# Nanobody mutations on a DsrE family protein surface

The target was a DsrE family protein from Bacillota; the sequence used may be one domain of it. The binder was a nanobody, a single antibody domain that reaches its target mainly through three loops, CDR1, CDR2 and CDR3. Both the structures and the binding effects described here came from computation, not from experiments.

Target sequence: MSNKVLIIIATGEKEKALTGFFFAINSLKNEWFESVKVVLMGPSENLMANNQELQELTSDIFKYESPFACRFIAENNGLSENLVGQGYEVEYVGPIIATFIKAGYLPMVY

Starting nanobody: QVQLVESGGGLVQAGGSLRLSCAASRRTPDTIFIAWFRQAPGKEREFVAKINLFSDSTTYGDSVKGRFTISRDNAEYLVYLQMDSLKPEDTAVYYCAALQGGGIGRPRSRGRYWGQGTQVTVSS

Folding the sequences together gives this model.
């Protein structure tokens, strides 16, 4: 069984995004897995750039890991400076996701 | 298993240049970045530069921006740090690292691999 989880948060829906973030944060805090990686790709990037409540509720993630965010979407929507300022790694995430899956991470999509 | 080997350190006068090399294994299946860090005596390890292995996107620490350039040779997994306009405060042991995630100032990531380091000494 895999001990590595890749959490992809694509949704623009606030409660679903929070569910993904809280699973990631609790997993990291309690060391449920060997490794937990988080990637924002899609409407979640606008959501996290523009919703201060969500930023505050999820800020604990940066104590453990800096999530990735998709550069293509961030640049097209003018979000890169905001997301980098929060602590995200703004990168082209397609190859990154593929690399993690090939390395045995189980993907979970929200 | 990743083994990282740094080379190219030495003694140089202020204003001079050095080029560091890091040999990294292709067998790091979840490595996203190769990075350089440095540690001066009595100080905490400091981020210097990193390069994304997929896009060649680069990031630099504020103290070296404009003077240092990170680059790589894709065919050999060799990563270089070109250091120009060196100052005495650049004196440190320089380490390369294989990073699986984006946290550059947080040594909490398991599986982060370090080389043994190479000494750079900049005399005035």
């Amino acid at each position: 069984m895999s001990n590595k989880v890749l959490i992809i948060i694509a949704t623009g829906e606030k409660e679903k995004a929070l569910t993904g973030f809280f699973f990631a944060i609790n997993s990291l805090k309690n060391e449920w897995f060997e490794s937990v990686k988080v990637v924002l790709m899609g409407p979640s990037e606008n959501l996290m750039a523009n919703n201060q409540e969500l930023q505050e509720l999820t800020s604990d993630i940066f104590k453990y890991e800096s999530p990735f965010a998709c550069r293509f979407i961030a640049e097209n929507n003018g979000l890169s400076e905001n997301l980098v300022g929060q602590g995200y790694e703004v990168e082209y995430v397609g190859p990154i996701i593929a690399t993690f899956i090939k390395a045995g991470y189980l993907p979970m999509v929200y | 298993q990743v083994q990282l080997v740094e080379s190219g350190g030495g003694l140089v006068q202020a204003g001079g240049s050095l080029r560091l090399s890091c040999a990294a294994s292709r067998r790091t299946p979840d490595t996203i970045f190769i990075a350089w860090f440095r540690q001066a005596p009595g100080k905490e390890r400091e981020f210097v530069a990193k390069i994304n292995l997929f896009s060649d996107s680069t990031t630099y620490g504020d103290s070296v921006k404009g003077r240092f350039t990170i680059s790589r040779d894709n065919a050999e997994y060799l990563v270089y740090l070109q250091m120009d306009s060196l100052k005495p405060e650049d004196t440190a042991v320089y380490y390369c690292a294989a990073l699986q995630g984006g946290g550059i100032g947080r040594p909490r990531s398991r599986g982060r691999y370090w080389g043994q380091g190479t000494q750079v000494t900049v005399s005035s």

Numbering runs sequentially along each chain, so the nanobody numbers do not follow an antibody scheme.

In the starting model, all three loops met the target. In CDR1, Asp30 packed against target Phe100, Ala103 and Tyr105 and hydrogen-bonded to Tyr105. Ile32 sat among target Phe68, Ile96, Thr99 and Phe100, while Phe33 lay against Phe68 and Glu91. In CDR2, Lys50 formed a salt bridge with target Glu89, Asn52 hydrogen-bonded to Glu91, Phe54 packed on Pro95 and Thr99, and Ser57 hydrogen-bonded to Arg71. In CDR3, the side chains of Arg106 and Arg108 hydrogen-bonded to the target backbone at Phe62 and Lys63, and Arg110 paired with Glu31. This design was the first reference.

## I32L + Q100S

Ile32 in CDR1 filled the greasy pocket described above. Gln100 in CDR3 made only light contact with target Lys37, Phe68 and Phe100. The double mutant ranked worse, and the reference stayed in place. The model gave no dependable position for either new side chain. Leucine is as greasy as isoleucine but shaped differently, which may have mattered in a packed site; the two mutations were not separated.

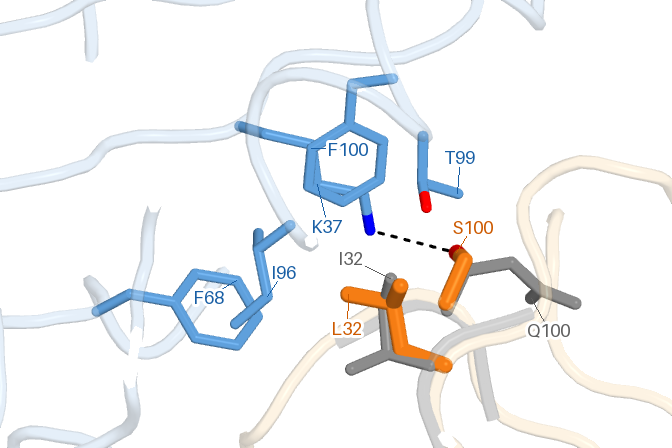
Close-up of I32L and Q100S with target Lys37, Phe68, Ile96, Thr99 and Phe100; old side chains are gray, new ones orange and the target's residues blue. Dashes in these pictures mark polar contacts in a single prediction; a bond that most other predictions lack is treated as absent in the text.

## D30T + F33G + G102N

Two of these mutations fell in CDR1: Asp30 held target Tyr105 and packed nearby, and Phe33 covered Phe68 and Glu91. The third, at Gly102 in CDR3, lay lightly against target Ser66 and Glu89. Predicted binding was far weaker, so the reference was unchanged. No trustworthy arrangement of the mutant emerged. The combination removed both a negative charge and an aromatic ring, and either loss could have contributed.

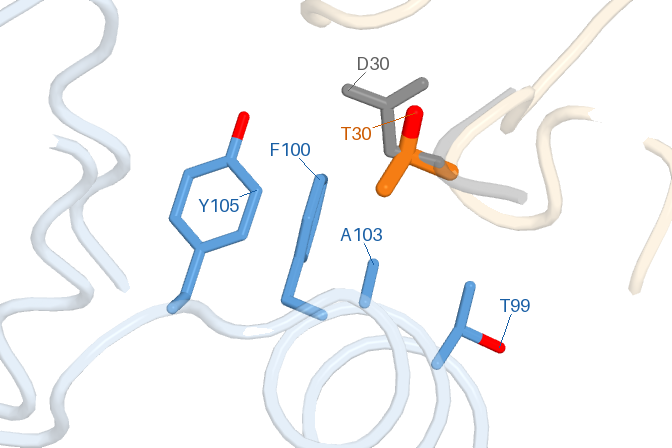
Close-up of D30T with target Thr99, Phe100, Ala103 and Tyr105.

## F33N

Here Phe33 was changed alone, replacing the ring against target Phe68 and Glu91 with a small polar amide. The mutant ranked far worse and was not carried forward. Its binding position could not be modelled reliably. The likely reason is the loss of a large aromatic surface beside Phe68.

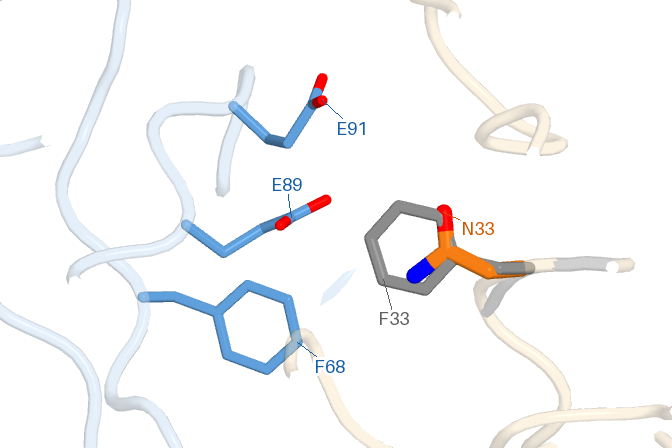
Close-up of F33N with target Phe68, Glu89 and Glu91.

## G102D + R108P + R110Q

All three mutations were in CDR3. Gly102 grazed target Ser66 and Glu89, Arg108 hydrogen-bonded to the backbone of Lys63 and packed on Tyr64, and Arg110 formed the salt bridge with Glu31. Predicted binding dropped by a large margin, leaving the reference as it was. The new contacts could not be resolved. Removing two positive charges while adding a negative one near Glu89 probably suited this acidic edge poorly, though the share of each mutation is unknown.

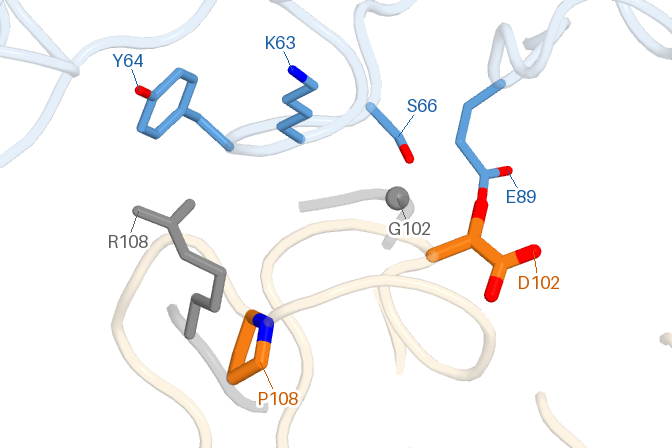
Close-up of G102D and R108P with target Lys63, Tyr64, Ser66 and Glu89.

## G103P

Gly103, in the middle of CDR3, made slight contact with target Ser66. Its replacement by proline ranked better and became the new reference. Pro103 touched Glu89 lightly instead, while the Ser57 hydrogen bond to Arg71 and the Arg110 salt bridge with Glu31 disappeared. The contacts therefore do not explain the gain; proline restricts the backbone, and a stiffer loop may have helped.

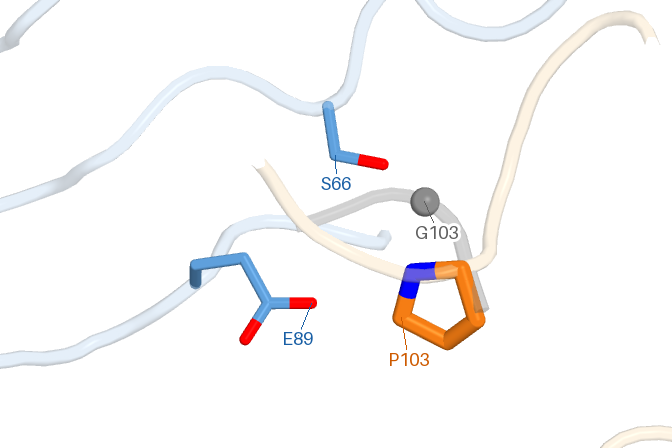
Close-up of G103P with target Ser66 and Glu89.

## D30E + G101A + G102D

In the current reference, Asp30 packed on target Phe100 and Ala103. Gly101 lay near Lys37, Glu65 and Phe68, and Gly102 near Glu89. The triple mutant ranked far worse, and the reference held. None of the replacements had a dependable modelled position. Glutamate keeps the charge of aspartate but is longer, and Asp102 would bring negative charge towards Glu89; the result cannot be assigned to either.

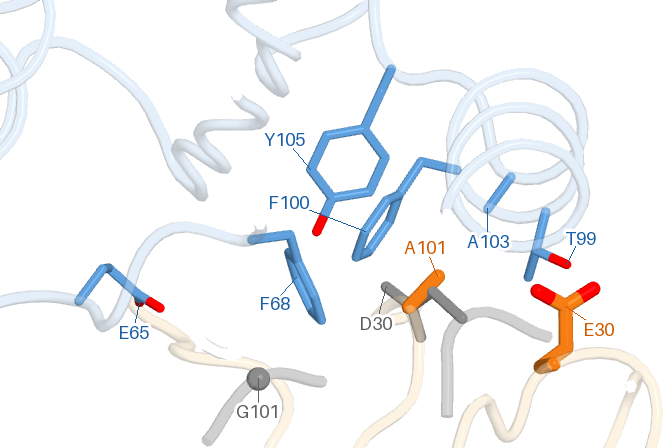
Close-up of D30E and G101A with target Glu65, Phe68, Thr99, Phe100, Ala103 and Tyr105.

## K50R

Lys50 in CDR2 bridged to target Glu89. Arginine preserved the positive charge on a larger side chain. Predicted binding was weaker, so Lys50 was kept. Yet Arg50 paired with both Glu89 and Glu91, Gln100 packed on Phe100 and hydrogen-bonded to Tyr105, and the backbone of Gly102 hydrogen-bonded to Glu89. These added contacts leave the poorer ranking unexplained.

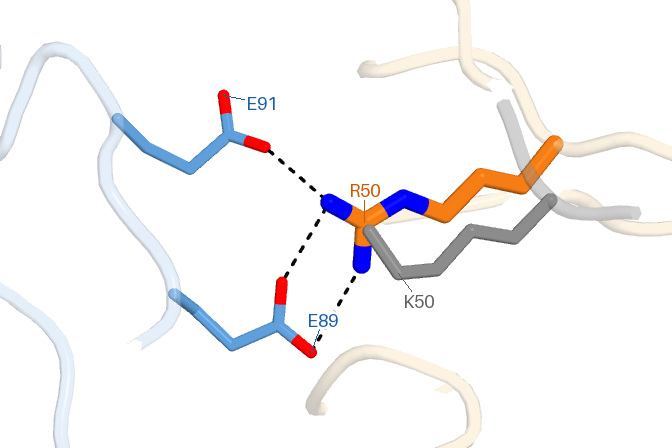
Close-up of K50R with target Glu89 and Glu91.

## D56G

Asp56 in CDR2 had no lasting contact with the target. The glycine mutant ranked worse and was set aside. Gly56 also touched nothing on the target, although Gln100 gained a hydrogen bond to target Lys37. Nothing in the contacts accounts for the result.

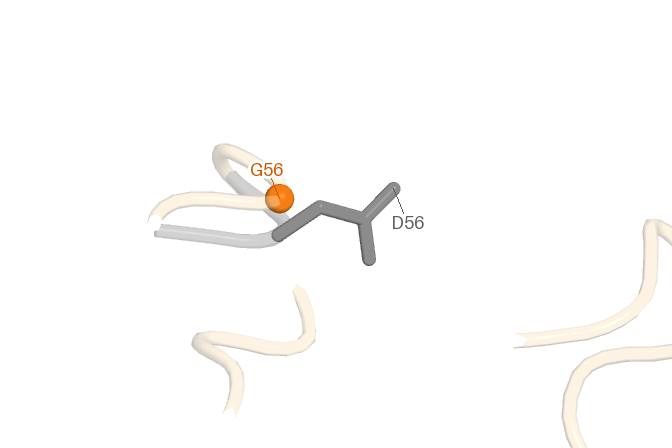
Close-up of D56G, with no target residue close enough to be drawn.

## I32F + F33I + G102H

This mutant placed phenylalanine at 32 and isoleucine at 33, and changed Gly102 to histidine. Ile32 had packed on target Phe68, Ile96, Thr99 and Phe100, Phe33 on Phe68 and Glu91, and Gly102 had brushed Glu89. Predicted binding was much weaker, and the reference remained. The model did not settle on a believable arrangement. Losing the aromatic ring at position 33 is one plausible cause, but the other two changes cannot be excluded.

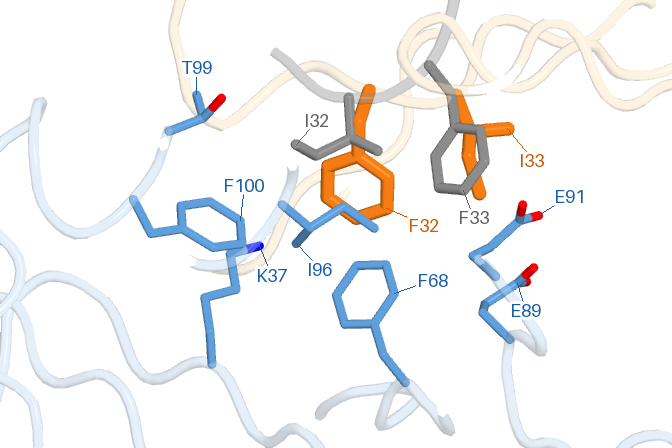
Close-up of I32F and F33I with target Lys37, Phe68, Glu89, Glu91, Ile96, Thr99 and Phe100.

## D56G + G105T

Asp56 was again without a steady target contact, while Gly105 in CDR3 skimmed target Phe62, Lys63 and Tyr64. The pair ranked far worse and was dropped. Neither new residue held a contact, though Gln100 now hydrogen-bonded to target Tyr105. The contacts give no clear reason. D56G alone had cost less, so the larger drop appeared only when both mutations were present.

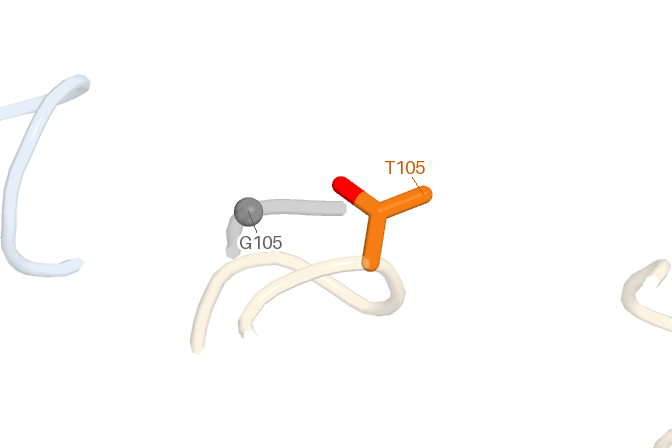
Close-up of G105T, with the old binder laid onto the new pose and no target residue close enough to be drawn.

## P29S + Q100N + G105T

Pro29 in CDR1 lay lightly against target Thr99 and Ala103. Gln100 was loosely placed near Lys37, Phe68, Phe100 and Tyr105, and Gly105 near Phe62, Lys63 and Tyr64. Together the mutations ranked better, giving a new reference. Asn100 hydrogen-bonded to Lys37 through both its backbone and side chain and packed on it. Ser29 packed on Ala103, Asp30 added packing on target Tyr105, and Ser57 regained its hydrogen bond to Arg71; Thr105 had no steady contact. The shorter amide at position 100 may suit Lys37 better, but its effect was not isolated.

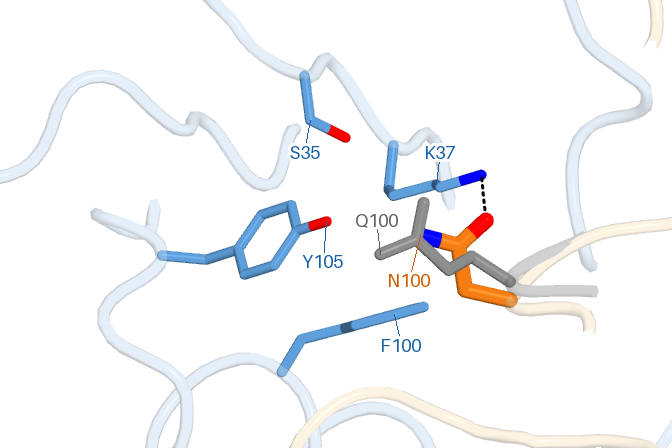
Close-up of Q100N with target Ser35, Lys37, Phe100 and Tyr105.

## T31S + F54I + N100K

Thr31 made a faint contact with target Thr99. Phe54 packed on Pro95 and Thr99, and Asn100 held Lys37 as just described. Predicted binding was far weaker, and the reference was retained. No reliable contacts could be read for the replacements. Lys100 would set a positive charge near the positively charged Lys37, a likely handicap, although losing the ring at 54 may also have counted.

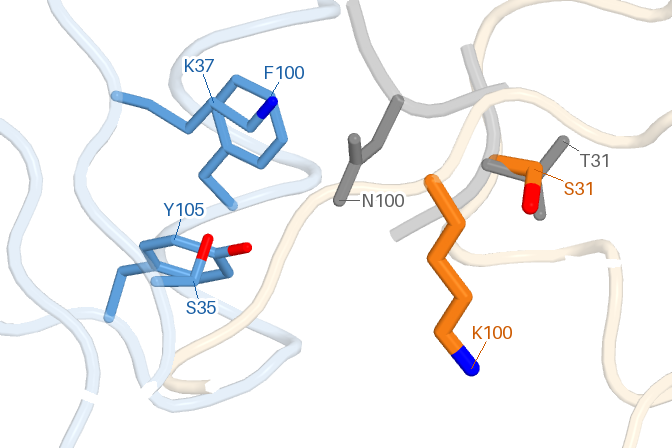
Close-up of N100K and T31S, with the variant laid onto the earlier design's pose and target Ser35, Lys37, Phe100 and Tyr105 drawn.

## F54Y

Phe54 in CDR2 rested on target Pro95 and Thr99. Tyrosine kept the ring and added a hydroxyl. The mutant ranked worse, so Phe54 stayed. Tyr54 preserved the packing and gained a hydrogen bond to Thr99, but Ile32 lost its packing on Phe68 and Arg108 lost a salt bridge with Glu31. The new polar contact may not have repaid those losses.

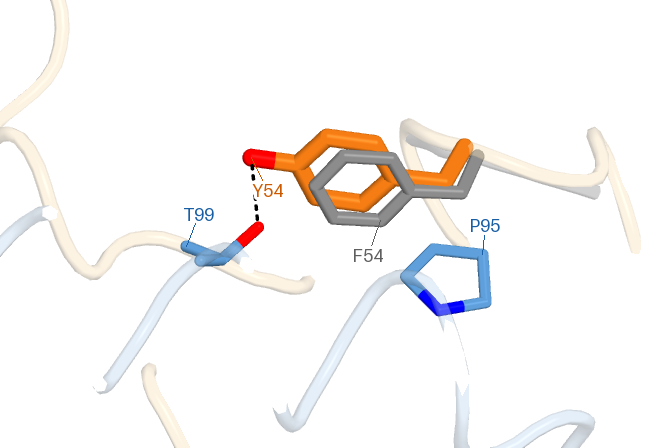
Close-up of F54Y with target Pro95 and Thr99.

## F33L

Phe33 still packed on target Phe68 and Glu91. Leucine kept the greasy character without the ring. Predicted binding fell sharply, and the reference did not change. The mutant's placement was too uncertain to interpret in detail. Greasiness alone was apparently not enough here, which points to the aromatic ring.

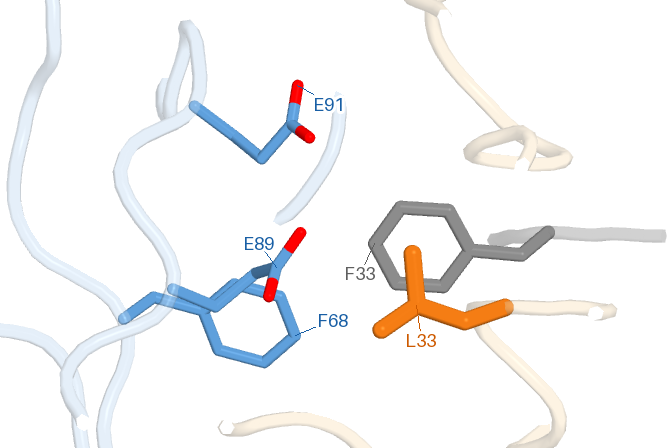
Close-up of F33L with target Phe68, Glu89 and Glu91.

## I32V + S57W

Ile32 filled its pocket against target Phe68, Ile96, Thr99 and Phe100, while Ser57 hydrogen-bonded to Arg71. The double mutant ranked worse and was rejected. Val32 kept all but the Thr99 contact, and Trp57 packed on Arg71 in place of the hydrogen bond. Valine's smaller side chain may have filled the pocket less well, but the tryptophan could equally be responsible.

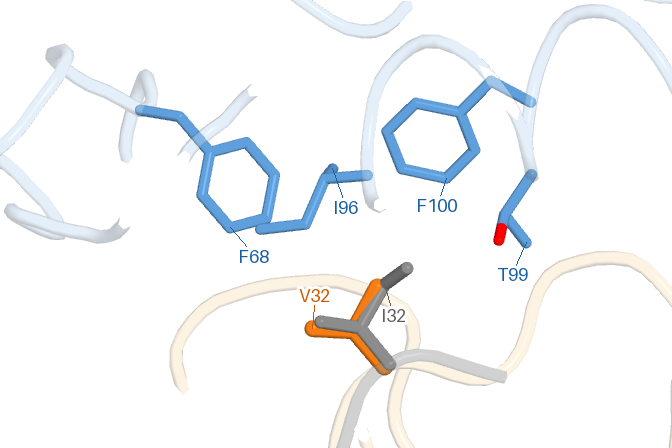
Close-up of I32V with target Phe68, Ile96, Thr99 and Phe100.

## F33R + P103R + R106D

Phe33 packed on target Phe68 and Glu91, Pro103 touched Glu89 lightly, and Arg106 did the same to Phe62 and Lys63. The triple mutant ranked far worse, leaving the reference intact. Its contacts could not be assigned with any assurance. Arg33 might have been expected to like the nearby glutamates, but that charge evidently did not make up for the combined changes, including the lost ring.

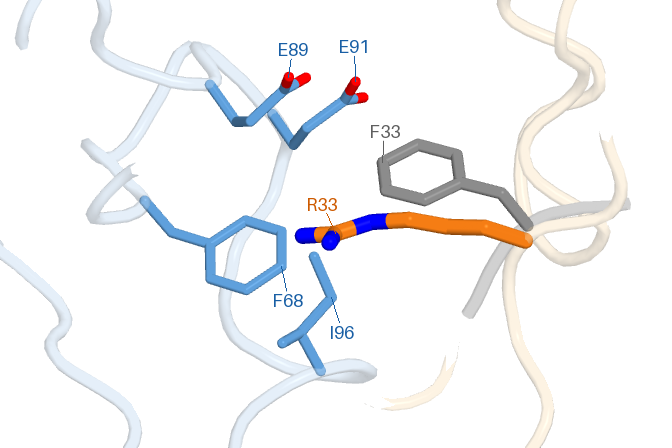
Close-up of F33R, with the variant laid onto the earlier design's pose and target Phe68, Glu89, Glu91 and Ile96 drawn.

## R106A + R112A

Both CDR3 arginines had marginal roles in the reference: Arg106 near target Phe62 and Lys63, Arg112 near Glu34. Cutting both back to alanine ranked better, and this mutant became the reference. Neither alanine kept a steady contact. Lys50 gained a salt bridge with Glu91, while Arg108 lost its own with Glu31. Removing two long, charged side chains that gave little in return may have helped, though the pair was not split.

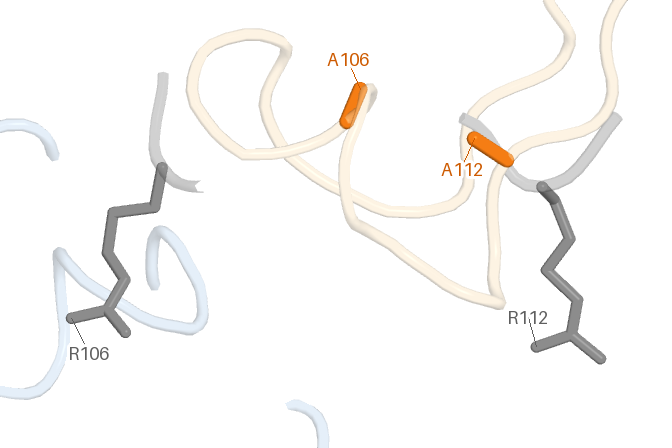
Close-up of R106A and R112A, with the old binder laid onto the new pose and no target residue close enough to be drawn.

## T28P + F33Y + D56G

Thr28 and Asp56 had no steady target contact, whereas Phe33 packed on target Phe68 and Glu91. The triple mutant ranked better and replaced the reference. Tyr33 kept that packing and added hydrogen bonds to Glu89 and Glu91; Pro28 and Gly56 still touched nothing. A ring that also carries a hydroxyl fits this mixed greasy and acidic spot, but the contribution of the other two mutations is unknown.

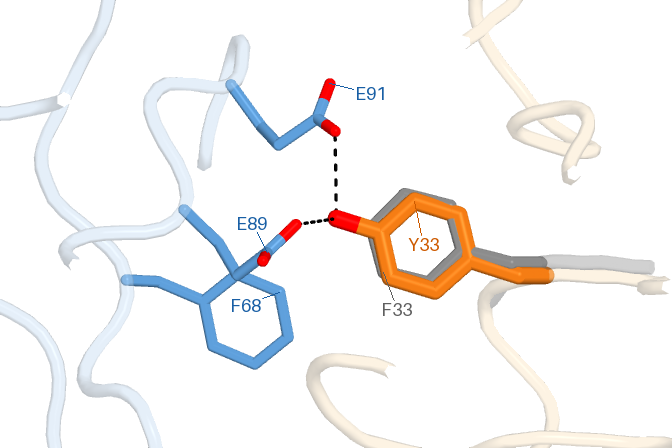
Close-up of F33Y with target Phe68, Glu89 and Glu91.

## The final design

The last mutant was the best overall and ranked far better than the starting nanobody. It carried T28P + P29S + F33Y + D56G + Q100N + G103P + G105T + R106A + R112A.

Final nanobody: QVQLVESGGGLVQAGGSLRLSCAASRRPSDTIYIAWFRQAPGKEREFVAKINLFSGSTTYGDSVKGRFTISRDNAEYLVYLQMDSLKPEDTAVYYCAALNGGPITAPRSRGAYWGQGTQVTVSS

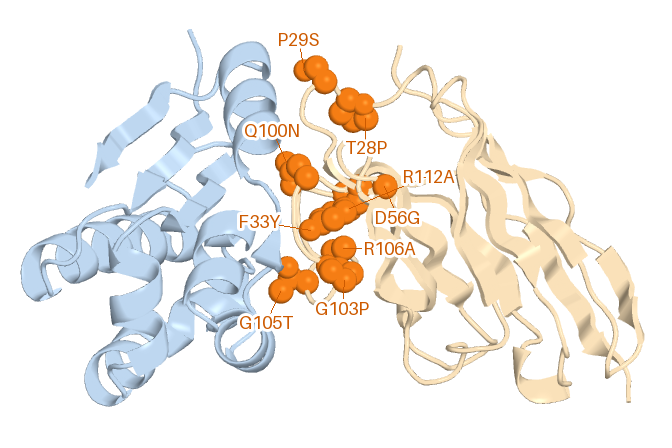
The whole final complex, with the target pale blue, the binder pale orange and the side chains that differ from the start shown as orange spheres.

## What this target wants from a binder

The predictions favor an aromatic residue at binder position 33, against target Phe68 and beside Glu89 and Glu91. Asparagine and leucine each failed there as single mutations in the model, and tyrosine appeared in the best design. Next to it, position 32 favors isoleucine in the greasy pocket; leucine and valine ranked worse, though always with a partner mutation.

In CDR2, the predictions favor lysine at 50, facing the glutamates, over arginine, and phenylalanine at 54, on Pro95 and Thr99, over tyrosine. Asn52 kept its hydrogen bond to Glu91 in the final model but was never varied. Asp30 kept its link to target Tyr105, and its replacements were tested only in combinations.

In CDR3, a short polar asparagine at 100 appears to suit target Lys37, while a lysine there is best avoided. Proline at 103 was favored on its own. Negative charge at 102, near Glu89, looks risky, although it was never tested alone. Arginines at 106 and 112 seem dispensable as a pair.

Finally, contact counting has limits: K50R and F54Y gained contacts yet ranked worse. Context may matter too, since D56G ranked worse alone but was part of the best design.